Mutating a minibinder against an AMP-dependent synthetase/ligase domain protein

The starting design is a 91-residue minibinder that lays its β-strands against a mostly helical patch of its target, an AMP-dependent synthetase/ligase domain-containing protein from Streptosporangiaceae. Structures and outcomes alike are computed, so a prediction rather than an assay decides each label.

Target sequence: MRALAAAVRKISPGRSDRIALLCPGTMRSHHIRHAILAAGAEAVQVSPLMSVDEIMRLLLDSGAVVMLCHRDMITLGSQAARMAGIRLFTIGPPSSAPGSDGRLEDLAEALVATAKG

Starting binder sequence: EAVIDLRAKPGDTVRVDLSKAPVKRVMDSNGRPAELDPEDRRSKRARVVESSNGPDSSFIAVEPIDSKGRRLRIIFFIRNDEVTDAYVIVL

A model of the two together, with the target as the first chain:
Amino acid sequence: MRALAAAVRKISPGRSDRIALLCPGTMRSHHIRHAILAAGAEAVQVSPLMSVDEIMRLLLDSGAVVMLCHRDMITLGSQAARMAGIRLFTIGPPSSAPGSDGRLEDLAEALVATAKG
Amino acid sequence: EAVIDLRAKPGDTVRVDLSKAPVKRVMDSNGRPAELDPEDRRSKRARVVESSNGPDSSFIAVEPIDSKGRRLRIIFFIRNDEVTDAYVIVL
Repeated sequence: MRALAAAVRKISPGRSDRIALLCPGTMRSHHIRHAILAAGAEAVQVSPLMSVDEIMRLLLDSGAVVMLCHRDMITLGSQAARMAGIRLFTIGPPSSAPGSDGRLEDLAEALVATAKG
Repeated sequence: EAVIDLRAKPGDTVRVDLSKAPVKRVMDSNGRPAELDPEDRRSKRARVVESSNGPDSSFIAVEPIDSKGRRLRIIFFIRNDEVTDAYVIVL
């Protein structure tokens, strides 16, 4: 939890920044949402059932500054984020996921390594 | 006058005038708040880069091509043959 929250703060350091979360799976979604809240940000929940147009409007209306997108949703998430002009980071197990600015868990691990350093 | 030609398709060149558009938000390429300057608001030519027609709404996204100012992406949302909202991204 603390390492993920630190990674979120690194990605989006503004207080009360809105961070879009596109993540299937109730427990996983709640886990990442708590990390967003612990970072001092606000979560914008994005349904995996929404179309790219619906996601685009939600991102633009909410003022989300970045999207956290589970790797299984990368095609949908990357299209919407690209059009809305925001960065996207993946969440979930490691994979080769082109079209993202990185994986949240990798950033969290790197931050822990640096702090030990 | 019309804010933008509602029949425009990707690849078309259209004239846009942000001073006449219902701009709801202006943001930078990281999604953070931004402001339009006077040059951004001037009537100018733009290329349609993407559009979509859906049952509930449609949009036309354009990028000015003859601007001496910053690069922009302007997204017009359309319902009932009217532009309802515009969003501006400073690229």

The binder's Met27, Phe59, Ile75, Phe77, Tyr87 and Ile89 cover a nonpolar surface around target Met56, Leu60 and Ala84. Polar contacts surround it: binder Arg73 hydrogen-bonds to the backbone of target Arg82 and Met83, binder Tyr87 hydrogen-bonds to target Asp61, and binder Asp85 forms a salt bridge with target Arg57. Every mutation is in the binder, and each variant is built on and compared with the best design so far, called the template.

We begin with lysine in place of Arg25, tyrosine in place of Asn30, lysine in place of Gly31 and leucine in place of Glu50. Arg25 rests on target Asp61 and Glu50 on target Met83, while the other two skim target Val65 and Ile86. The variant is annotated as affinity-lowering in the prediction. The binder shifts, none of the new residues holds a contact, and binder Lys24 and Met27 let go of target Asp61 and Leu60. No single mutation can be blamed.

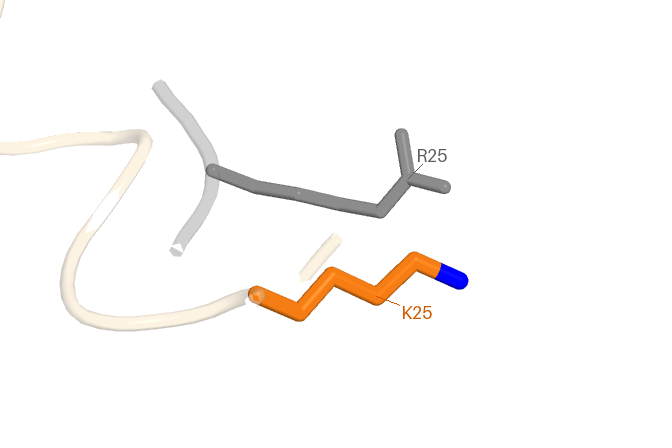
Lysine in place of Arg25, with the old binder laid onto the new pose, has the old side chain gray and the new one orange, while target residues, blue in close-ups, are too distant to appear. The close-ups each come from a single predicted structure, whose polar contacts are dashed; only those that persist from model to model count as bonds in the text.

The next variant has glutamine in place of Asn30, glutamate in place of Gly31 and leucine in place of Phe77. The two loop residues touch the target lightly, and Phe77 lies against target Arg57 and Leu60. The predicted binding call is greatly weakened relative to the template. No reliable pose emerges. Leucine may cover too little of the surface under the ring, though the loop mutations could also contribute.

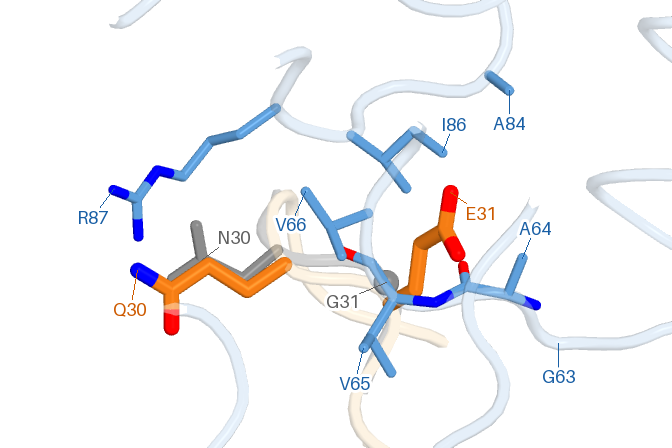
Glutamine in place of Asn30 and glutamate in place of Gly31 are laid onto the earlier pose near target Gly63, Val65, Ile86 and Arg87.

Now take tryptophan in place of Arg25, leucine in place of Asn30 and methionine in place of Ile75. Arg25 meets target Asp61, Asn30 grazes target Val65, and Ile75 sits on target Met56 and Leu60. Binding after these mutations is predicted to be far weaker. The binder cannot be placed with confidence, perhaps because tryptophan is too bulky or flexible methionine fits less well than branched isoleucine.

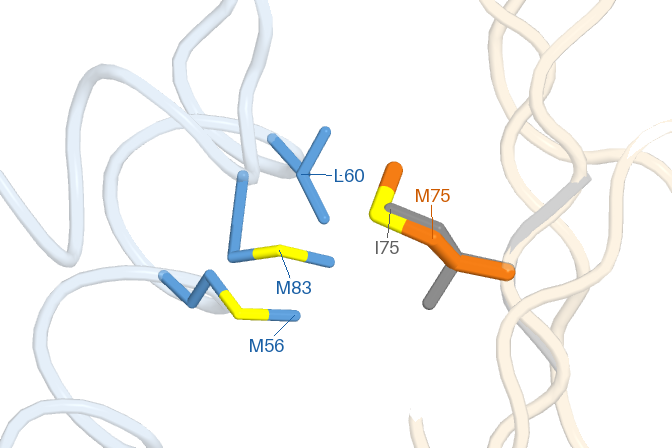
Methionine in place of Ile75 is laid onto the earlier pose beside target Met56, Leu60 and Met83.

Threonine in place of Ser29 alters a loop residue that brushes target Gly85 and Ile86. This variant is annotated as affinity-enhancing in the prediction and becomes the template. Threonine makes the same faint contacts, so they do not explain the gain. Its branched side chain may steady the loop.

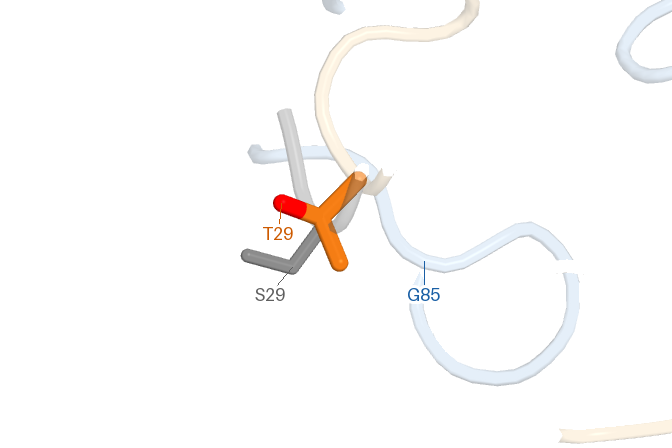
Threonine in place of Ser29 is shown with target Gly85.

Glutamine in place of Lys44 removes a charge from a strand 3 position with no lasting target contact. The computed binding call is essentially unchanged, and the template stays. Glutamine makes no steady contact either, which probably accounts for the indifference.

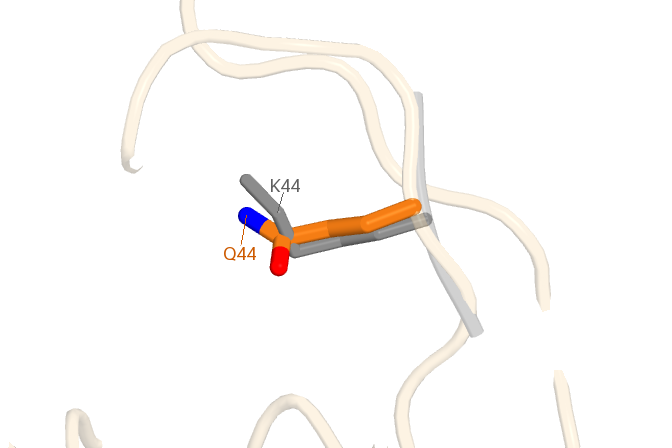
Glutamine in place of Lys44 appears with no target residue near enough to draw.

Leucine in place of Arg73 changes the strand 5 residue that hydrogen-bonds to the backbone of target Arg82 and Met83. Binding after this mutation is predicted to be much weaker, with no dependable pose. Arginine can reach out and donate hydrogen bonds to backbone carbonyls, which leucine's side chain cannot do. The mutation stands alone, so the loss of those bonds is a likely cause.

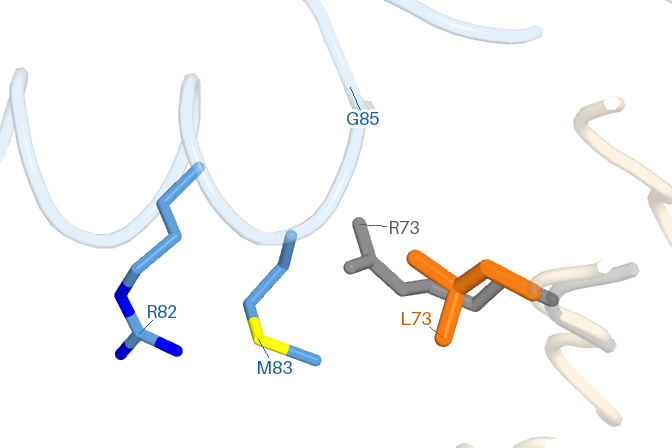
Leucine in place of Arg73 is shown with target Arg82, Met83 and Gly85.

Consider arginine in place of Met27, serine in place of Thr29 and glycine in place of Pro55. Met27 leans on target Leu60, Thr29 skims target Gly85 and Ile86, and Pro55 has no steady partner. The variant is predicted to be roughly affinity-preserving and is not kept. Arg27 only grazes target Leu60, Asp61 and Gly63. Binder Arg25 moves its hydrogen bond from the backbone of target Leu60 to that of Asp61 and gains a salt bridge there, so gains and losses may cancel.

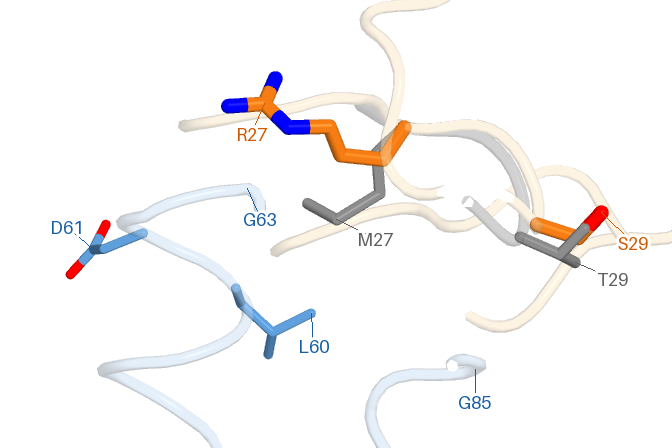
Arginine in place of Met27 and serine in place of Thr29 appear with target Leu60, Asp61, Gly63 and Gly85.

Another variant combines glycine in place of Asp56, alanine in place of both Arg73 and Ile75, and lysine in place of Ile89. In the template, Asp56 has no stable contact, Arg73 holds the target backbone, Ile75 touches target Met56, and Ile89 touches target Ala84. The predicted call is sharply weakened binding, and the pose is uncertain. Losing Arg73 might suffice, but the variant also trims one nonpolar side chain and puts a charge beside nonpolar surface.

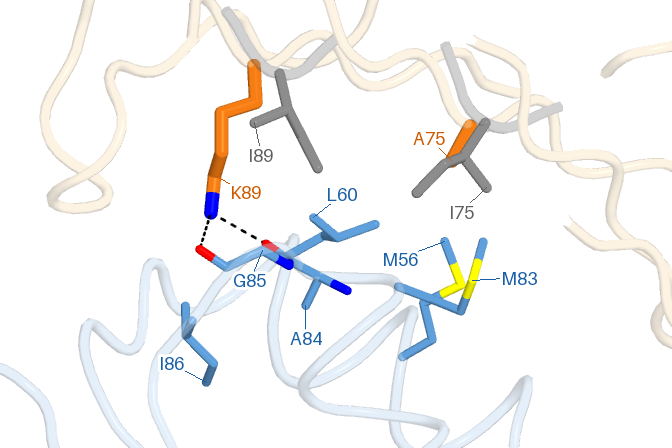
Lysine in place of Ile89 and alanine in place of Ile75 appear with target Met56, Leu60, Met83 and Ala84.

Glycine in place of Glu50 removes a side chain that, in this template, forms a salt bridge with target Arg82 and rests on target Met83. Predicted binding after this mutation is about the same, and Glu50 stays. Glycine hardly reaches Met83, but binder Phe59 now meets it, binder Ile75 meets target Leu60, and the backbone of binder Gly54 hydrogen-bonds to target Asp53. These contacts may compensate.

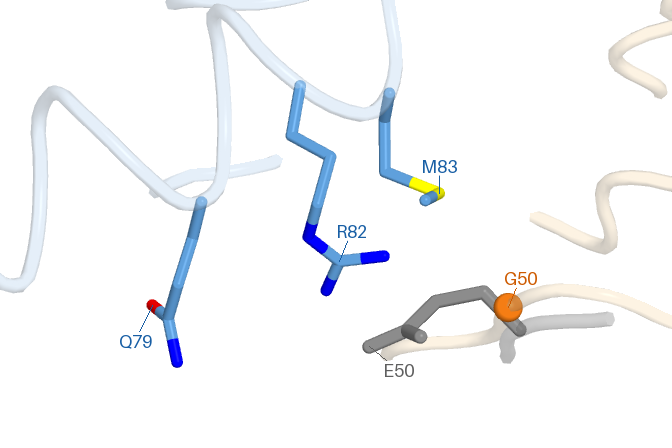
Glycine in place of Glu50 is shown with target Gln79, Arg82 and Met83.

Next come threonine in place of Val3, serine in place of Thr29, proline in place of Ala46 and glutamine in place of Arg73. Val3 and Ala46 have no steady target partners, Thr29 touches lightly, and Arg73 bonds to the target backbone. The prediction annotates this variant as strongly affinity-lowering and gives no trustworthy pose. Glutamine can donate hydrogen bonds but is shorter than arginine and uncharged, so it may be a poor substitute. Proline could also disrupt strand 3.

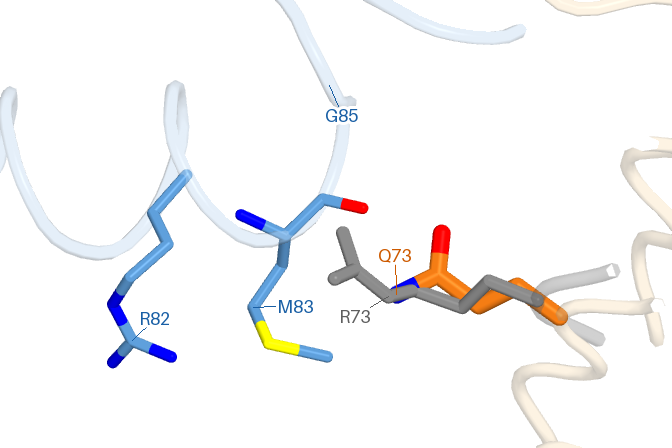
Glutamine in place of Arg73 is shown with target Arg82, Met83 and Gly85.

Arginine in place of Phe59, glycine in place of Ala61 and lysine in place of Tyr87 are made together. Phe59 covers target Asp53 and Met56, Ala61 grazes target Met83, and Tyr87 lies over target Leu60 while hydrogen-bonding to target Asp61. The computed binding call is greatly weakened relative to the template. No clear placement is found, plausibly because flexible, charged chains replace two rings on a largely nonpolar surface. Glycine may loosen strand 4 as well.

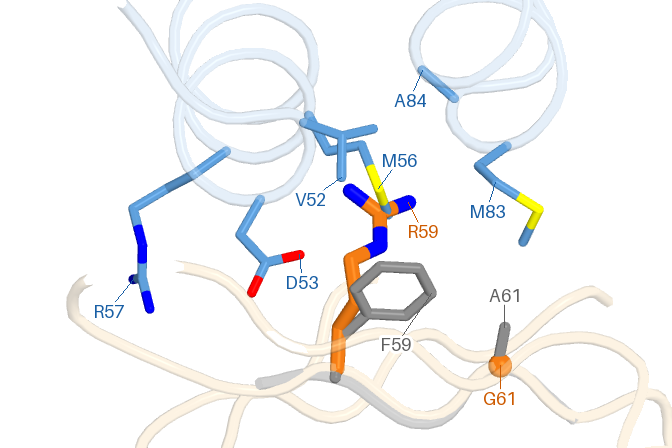
Arginine in place of Phe59 and glycine in place of Ala61 are laid onto the earlier pose near target Asp53, Met56, Arg57 and Met83.

Threonine in place of Ser58 adds a methyl group to a strand 4 residue that just reaches target Asp53. Binding after this mutation is predicted to be weaker, so serine stays. Threonine keeps the same light touch, and the contacts leave the loss unexplained.

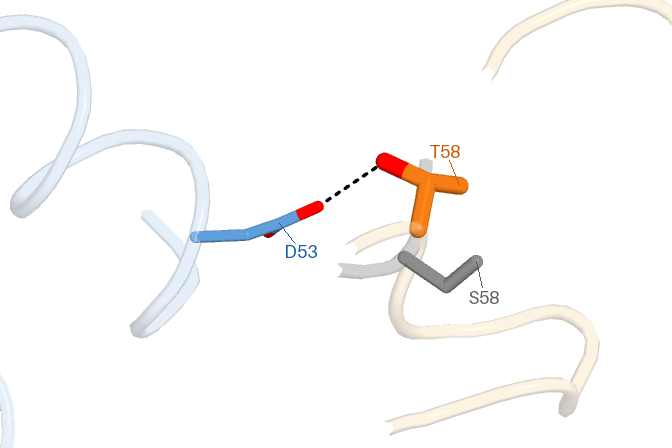
Threonine in place of Ser58 is shown with target Asp53.

Now consider alanine in place of Val3, valine in place of Ala34 and asparagine in place of Ser52. Of these, only Ser52 reaches the target, brushing its Asp53 in this template. The variant is predicted to be affinity-enhancing, and all three mutations enter the template. Asn52 lightly touches target Val52, Asp53 and Gln79. Binder Ser57 and the backbone of binder Ser58 gain hydrogen bonds to target Asp53, and binder Arg73 settles onto target Met83, although binder Arg32 loses its salt bridge with target Asp17. Asparagine may help reseat the nearby serines, but its effect is not isolated.

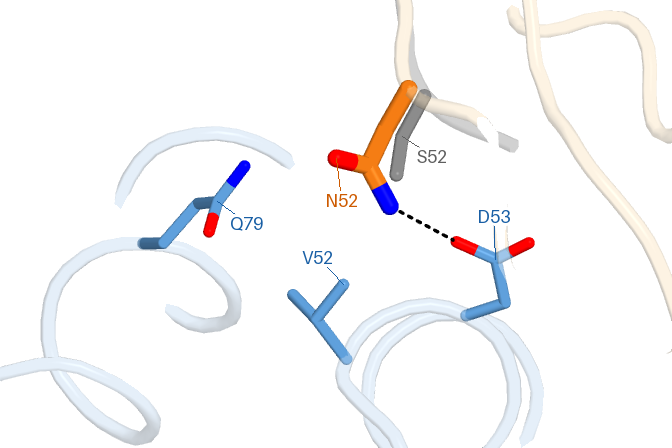
Asparagine in place of Ser52 is shown with target Val52, Asp53 and Gln79.

The next variant has valine in place of Thr29, glutamine in place of Asn30, glutamate in place of Arg73 and leucine in place of Tyr87. Thr29 now rests on target Gly85, and Asn30 skims target Gly63 and Val65. Arg73 holds target Arg82 and Met83, while Tyr87 spans target Arg57, Leu60 and Asp61. The predicted call is severely weakened binding, without a credible pose. Glutamate cannot donate arginine's hydrogen bonds, and leucine lacks tyrosine's ring and hydroxyl, so both may contribute.

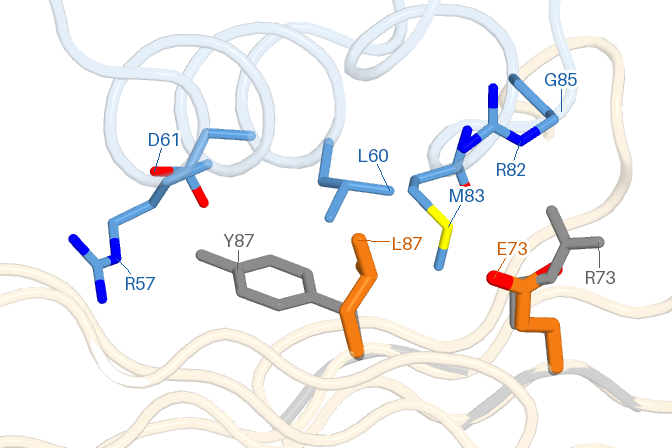
Glutamate in place of Arg73 and leucine in place of Tyr87 are laid onto the earlier pose near target Arg57, Leu60, Asp61, Arg82 and Met83.

Take glutamate in place of Asp12, isoleucine in place of Met27, glutamine in place of Lys44 and isoleucine in place of Val49. Only Met27 has a steady contact, with target Leu60. Binding after these mutations is predicted to be stronger, and all four join the template. Ile27 still meets target Leu60 and Ile49 just reaches target Met83, while binder Phe77 comes off Leu60. The isoleucines may improve the fit or support their strands, but neither is tested alone. Gln44 by itself makes little difference on the earlier template.

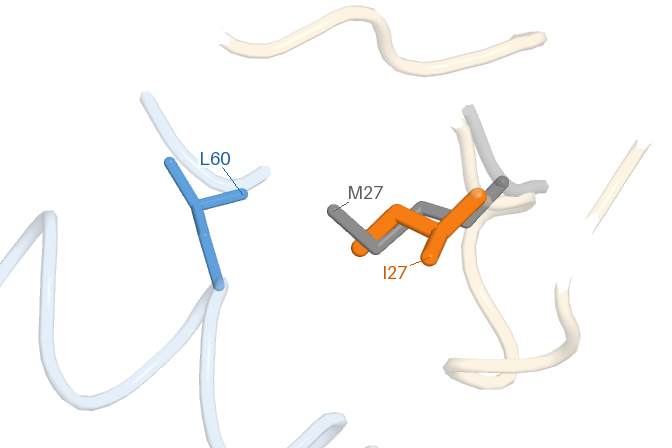
Isoleucine in place of Met27 is shown with target Leu60.

Valine in place of Phe59, leucine in place of Ile75 and tyrosine in place of Ile89 alter three strands. Phe59 and Ile75 both press on target Met56 and Met83, and Ile89 on target Leu60 and Ala84. The prediction annotates the variant as strongly affinity-lowering and leaves its pose unresolved. Hydrophobic character alone seems insufficient: valine is smaller, leucine branches differently and tyrosine is bulkier, and any of them could spoil the fit.

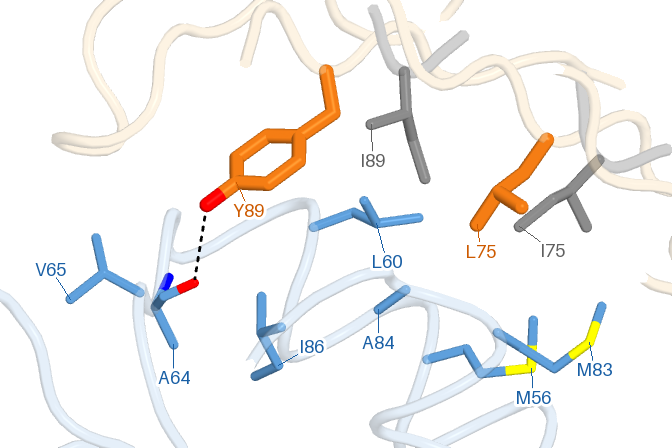
Tyrosine in place of Ile89 and leucine in place of Ile75 appear with target Met56, Leu60, Met83 and Ala84.

The best design overall carries Ala3, Glu12, Ile27, Thr29, Val34, Gln44, Ile49 and Asn52. Its interface is confidently modelled, and it is predicted to bind far better than the starting design.

Final binder sequence: EAAIDLRAKPGETVRVDLSKAPVKRVIDTNGRPVELDPEDRRSQRARVIESNNGPDSSFIAVEPIDSKGRRLRIIFFIRNDEVTDAYVIVL

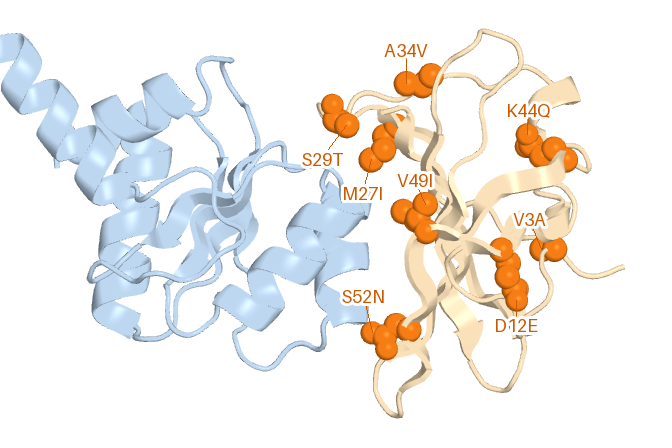
The whole final complex has the target in pale blue and the binder in pale orange, with side chains that differ from the start as orange spheres.

The predictions favor a closely fitted nonpolar face over target Met56, Leu60, Met83 and Ala84. The binder supplies it with aromatic rings at positions 59, 77 and 87 and isoleucines at 27, 75 and 89, although the evidence for these comes from combined mutations. The clearest single preference is arginine at binder position 73, donating hydrogen bonds to the backbone of target Arg82 and Met83.

Around that face, the favored design pairs binder Ser57 and Ser58 with target Asp53, binder Arg25 and Tyr87 with target Asp61, and binder Asp85 with target Arg57. Threonine is preferred to serine at binder position 29 and the reverse holds at 58, while the side chain of binder Glu50 appears dispensable. The predictions argue against replacing Arg73, and against shrinking, enlarging or charging the side chains at the center of the nonpolar face.